Exploring a minibinder's interface with CtrA

The starting design is a helical minibinder of 88 residues, modelled against CtrA, a cell cycle response regulator from Rhodobacterales. All structures and outcomes here come from computation, and none has been measured in an experiment.

Target: MRILLTDMTWHMAIVAKSLRDAGFFVTEAGDVSELLEFAQTGEQDGILIDPDLPQADARVILRQLRSLKGRTPICVHTRRDVDRIAMLAAGADDVFDADITMPEMSARLQSFVRRAAGFGSPVLRIGDLQIDLAAQSVHLGDMPIRLTRLEYELIETMALRRGALITRDEIMLQLYAWQDEPDAKIIDVYICRIRAKLAAAGATEDLISTSFSQGYRLSARPSEVLPNAA

Starting binder: MPITEKQFKRLVKSEKAILLALHEDTDDPTIISNIERLYNELFARSTPEEIFEGLRKQGLLDAALEYARGRLSYRRLYEVMKKAIEAQ

The binder's first two helices surround the target's W10, touching it with L20, H23, I35, E36, Y39 and N40. Binder K16 and E24 form salt bridges with target D7 and K17, and R45, in the loop after helix 2, pairs with target D52. Each candidate mutates the best design so far and is compared with it.

Q: What does L20V/L22R do? In the binder's helix 1, L20 rests against target W10 and A13, while L22 has no lasting target contact.

A: It scores far below the start, and no reliable binding pose emerges. A smaller side chain at the interface and a new charge away from it arrive together, so neither can be singled out.

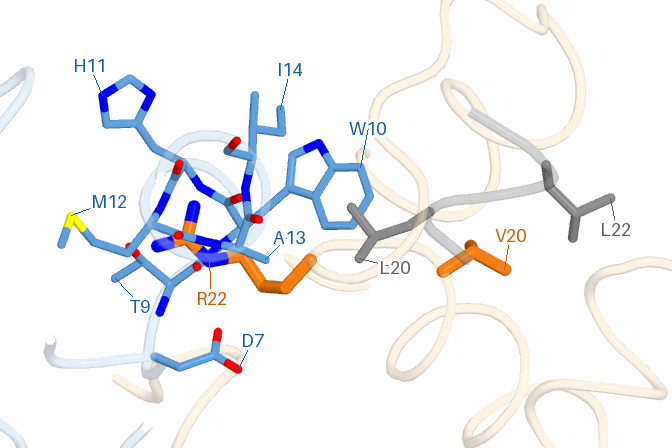
L20V/L22R overlaid on the earlier pose near target W10 and A13, with old side chains gray, new ones orange and target residues blue. Dashes in these pictures mark polar contacts in a single prediction; the description keeps to bonds found in a majority of the models.

Q: How about L20Y/E36N? Binder L20 and E36 reach target W10 from helices 1 and 2.

A: This is predicted to be very damaging, leaving the binder's placement uncertain. Tyrosine may crowd the indole ring, and asparagine may be too short to cover it.

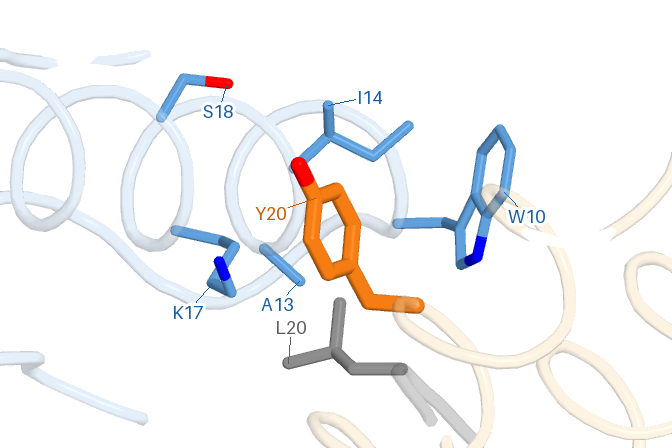
L20Y with target W10, A13, I14 and K17.

Q: And L20R/E36Q, at the same two neighbors of target W10?

A: The modelled interface deteriorates sharply, again without a dependable pose. Arginine puts a positive charge near target K17 and glutamine removes a negative one, either of which could matter.

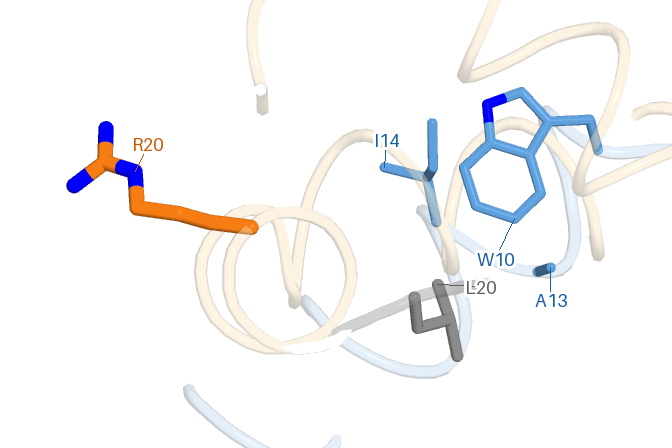
L20R overlaid on the earlier pose, with target W10, A13 and I14.

Q: What happens with N40D/S46P? Binder N40 hydrogen bonds to the backbone of target W10, and S46, in the following loop, makes no steady contact.

A: The pair is computed to be highly favorable and becomes the best design so far. D40 keeps the hydrogen bond and touches target T9, while P46 meets target D31. Binder E36 gains a salt bridge to target R79, and binder A44 a backbone hydrogen bond to target M8, although R45 leaves target D52 and P54. Aspartate is a good acceptor for a backbone NH and proline stiffens loops, so both may contribute.

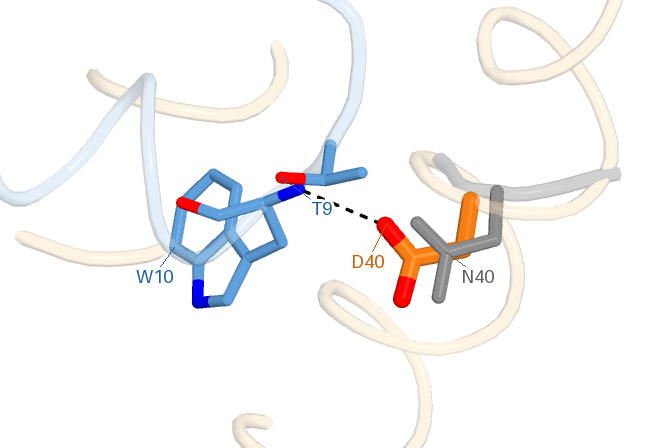
N40D with target T9 and W10.

Q: What about L20V/E50S on this new background? Binder L20 lies against target W10 and A13, and E50, in helix 3, has no regular partner.

A: It scores above its parent and is carried forward. V20 touches target W10 and K17, while S50 stays out of contact. Binder H23 picks up target I14, P46 reaches target M8, and Y39 moves its hydrogen bond to the backbone of target D7. Compact valine may let the helix settle in. Its earlier poor showing could therefore reflect L22R or the different background.

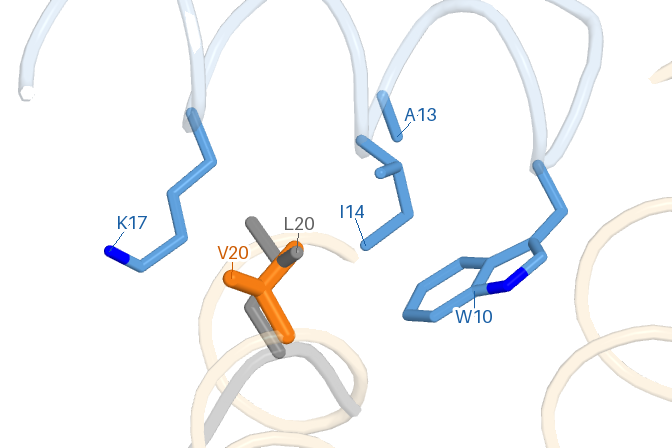
L20V with target W10, A13, I14 and K17.

Q: How does K13H/P46E fare? Binder K13 grazes target Q179, and P46 nestles against target M8, G30 and D31.

A: The prediction is that it is very harmful, with no trustworthy pose. Glutamate would loosen the loop and bring a like charge toward target D31, though K13H may share the blame.

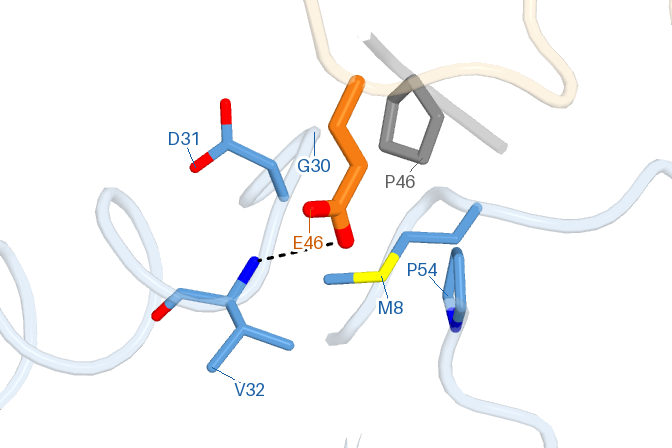
P46E with target M8, G30 and D31.

Q: What follows from K9N/I35E? Binder K9 forms a salt bridge with target E34, and I35 leans on target W10.

A: The modelled interface deteriorates greatly. N9 loses its partner, E35 only skims the tryptophan, and binder V20 also slips off it. Losing an ion pair and putting a charge in place of a hydrophobic contact are both plausible costs.

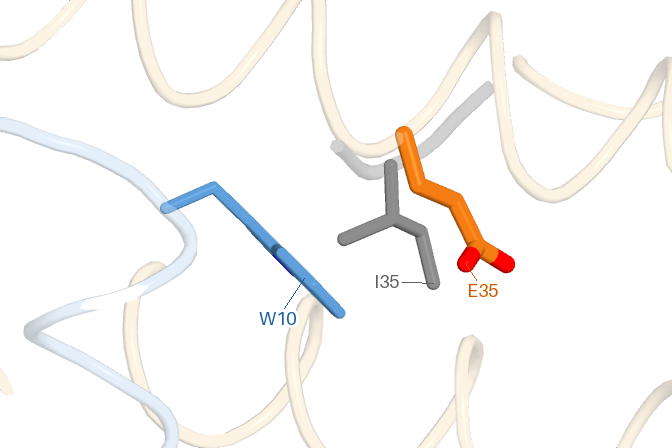
I35E with target W10.

Q: What does V20E/E36M bring? Binder V20 touches target W10 and K17, while E36 touches W10 and pairs with target R79.

A: This candidate scores far below the best design so far and finds no convincing pose. Methionine cannot form the salt bridge, and glutamate may sit badly against the indole despite the nearby lysine.

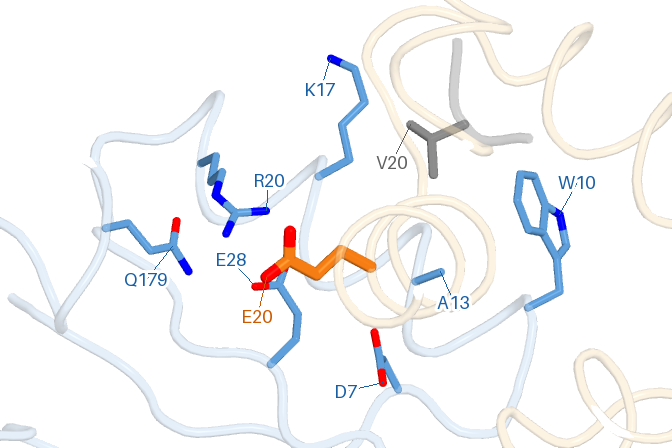
V20E overlaid on the earlier pose, with target W10, A13 and K17.

Q: And L19F/Y39R? Binder L19 brushes target W10, while Y39 covers target T9, W10 and A13 and hydrogen bonds to the D7 backbone.

A: These mutations are computed to be highly unfavorable, and the pose is unresolved. Flexible, charged arginine is probably a poor substitute for a flat ring, and phenylalanine may add crowding.

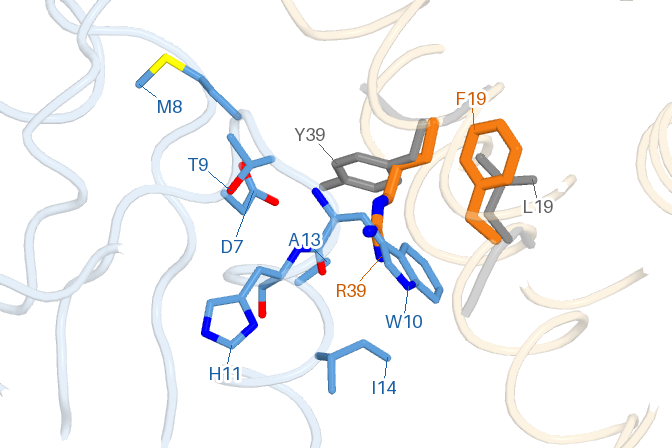
L19F/Y39R overlaid on the earlier pose, with target D7, T9, W10 and A13.

Q: What comes of H23Y/D40E? Binder H23 lies against target W10 and I14, and D40 hydrogen bonds to the W10 backbone.

A: The pair is predicted to be tolerated, scoring about level, and is not kept. Y23 makes the same contacts, and E40 retains the hydrogen bond while touching target T9 and W10. Binder K16 loses its bond to the backbone of target D7. Ring replaces ring and acid replaces acid, which likely explains the small effect.

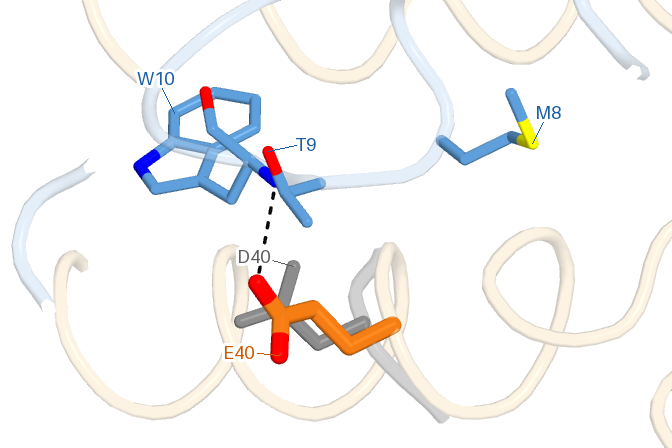
D40E with target M8, T9 and W10.

Q: What about L19V/D40E, pairing that change at the backbone hydrogen bond with one at binder L19, on the fringe of target W10?

A: It is predicted to be severely damaging. V19 now touches W10 and E40 keeps its hydrogen bond, but binder E36 loses target R79. Since D40E was tolerated alongside H23Y, suspicion falls on L19V or the combination, though the contacts explain little.

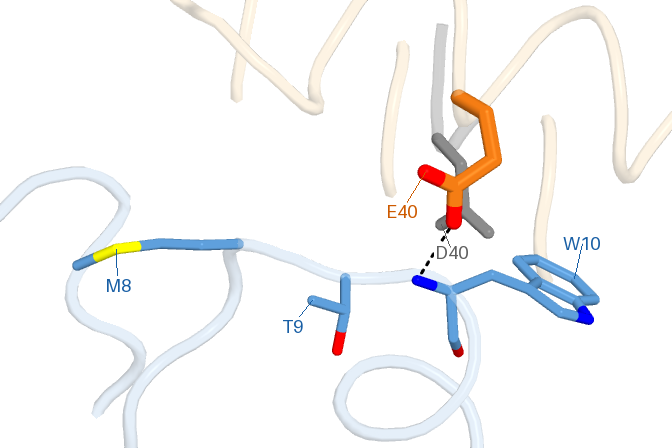
D40E with target M8, T9 and W10.

Q: How does K16M/F43W do? Binder K16 holds target D7 by a salt bridge and a hydrogen bond to its backbone, while F43 lightly touches target M8.

A: It scores far below its parent, with no credible pose. Methionine can make neither polar interaction, and tryptophan may be too bulky.

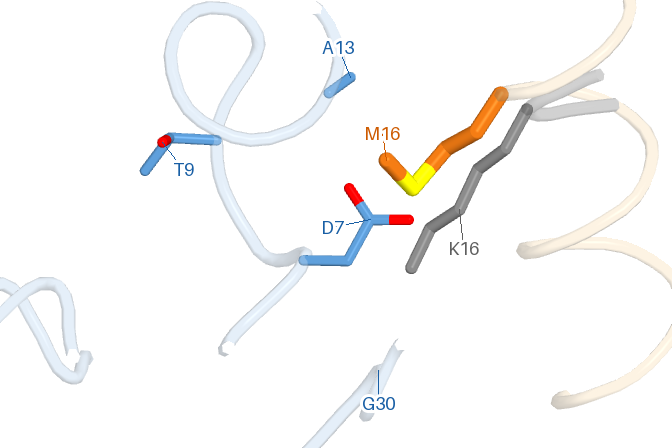
K16M with target D7, T9, A13 and G30.

Q: What if D40N/S50E restores two starting residues? Binder D40 bonds to the backbone of target W10, and S50 has no steady contact.

A: The reversal is predicted to be very harmful. N40 loses the hydrogen bond, E50 gains no partner, and binder E36 lets go of target R79. Binder P46 also leaves target M8 and G30. This suggests that the charge at 40 matters, although position 50 could act indirectly.

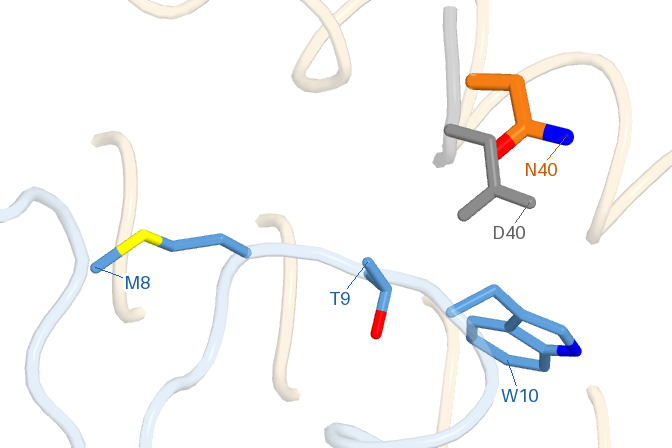
D40N with target M8, T9 and W10.

Q: What is the effect of V20W/I35F? Both binder residues flank target W10, and V20 also touches target K17.

A: The modelled interface deteriorates badly, and no firm pose remains. The larger rings probably fill space that the target's tryptophan needs.

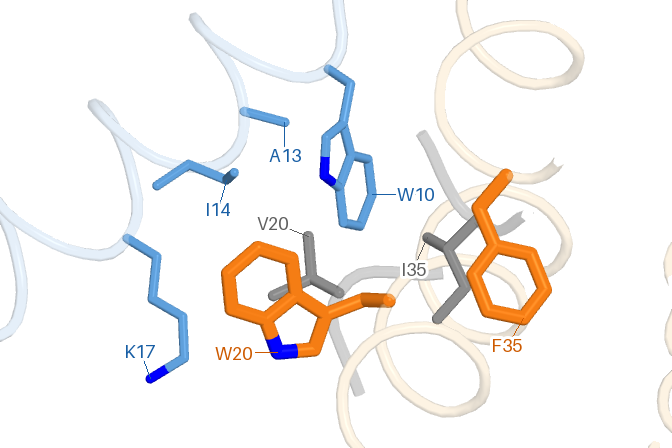
V20W/I35F with target W10, A13, I14 and K17.

Q: And Y39F/F43L? Binder Y39 spans target T9, W10 and A13 and bonds to the D7 backbone, while F43 skims target M8.

A: This is computed to be strongly unfavorable, with the placement in doubt. Phenylalanine keeps the ring but lacks the hydrogen-bonding hydroxyl. That may matter, but so may F43L.

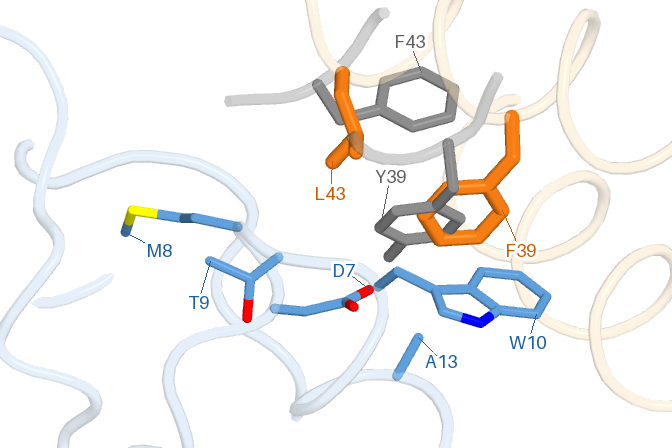
Y39F/F43L with target D7, M8, T9, W10 and A13.

Q: What does I35L/F43L change? Binder I35 rests on target W10, and F43 sits at the edge of target M8.

A: It scores far below the best design so far. L35 still meets W10 and L43 touches target M8 and T9, but the binder shifts. Its K9 loses target E34, and its K16 loses part of its hold on target D7. Side chain shape seems to matter even among hydrophobic residues.

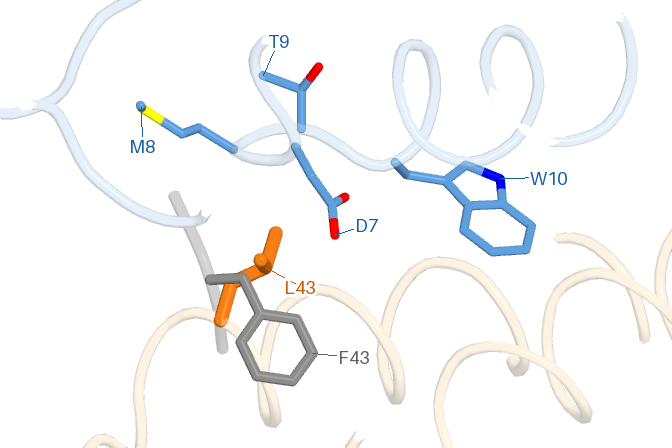
F43L with target D7, M8, T9 and W10.

Q: What about K9Y/D40W? Binder K9 pairs with target E34, and D40 bonds to the backbone of target W10.

A: The prediction is for heavy damage. Y9 and W40 lie against target E34 and T9 respectively, but both polar links vanish, as does the bridge from binder E36 to target R79. Aromatic contact apparently cannot replace them.

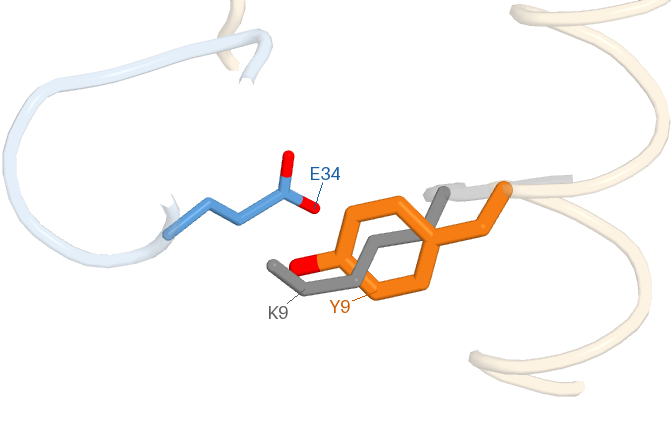
K9Y with target E34.

Q: How does I35D/D40G turn out? Binder I35 touches target W10, and D40 bonds to its backbone.

A: The pair is computed to be very unfavorable and yields no reliable pose. Aspartate removes a hydrophobic contact, while glycine removes the hydrogen-bonding side chain and may weaken the helix.

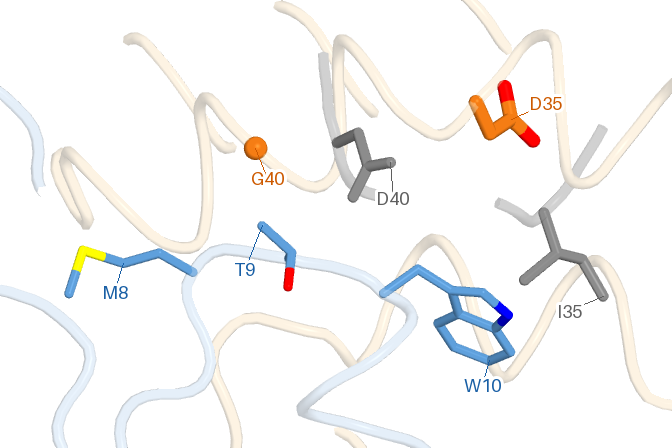
I35D/D40G overlaid on the earlier pose, with target M8, T9 and W10.

The best design overall carries L20V/N40D/S46P/E50S. It scores far above the start, and its interface is predicted with confidence.

Final binder: MPITEKQFKRLVKSEKAILVALHEDTDDPTIISNIERLYDELFARPTPESIFEGLRKQGLLDAALEYARGRLSYRRLYEVMKKAIEAQ

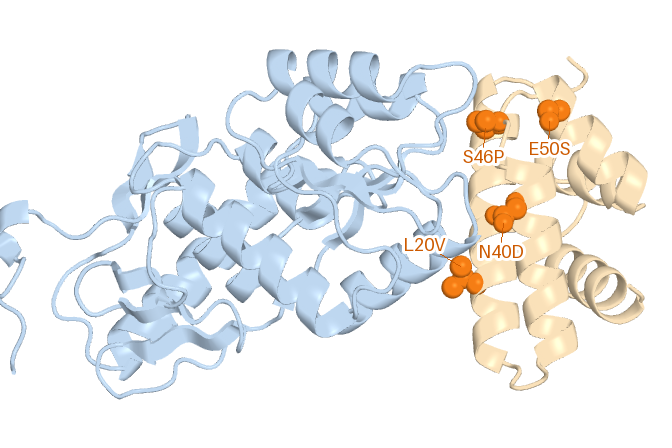
The final complex, with the target pale blue, the binder pale orange and side chains that differ from the start as orange spheres.

The predictions favor a snug enclosure for target W10: a compact hydrophobic residue at binder position 20, isoleucine at 35, a ring at 23 and tyrosine at 39. They also favor an acid at 40 for the W10 backbone and proline at 46 against target M8, G30 and D31. Around this center, binder K9, K16, E24 and E36 complement target E34, D7, K17 and R79.

The changes to avoid appear to be large rings or charges at 20 and 35, lost polar links, and replacements for L19 or F43, despite their light contact. Because the mutations came in pairs, each preference for a single position remains an inference.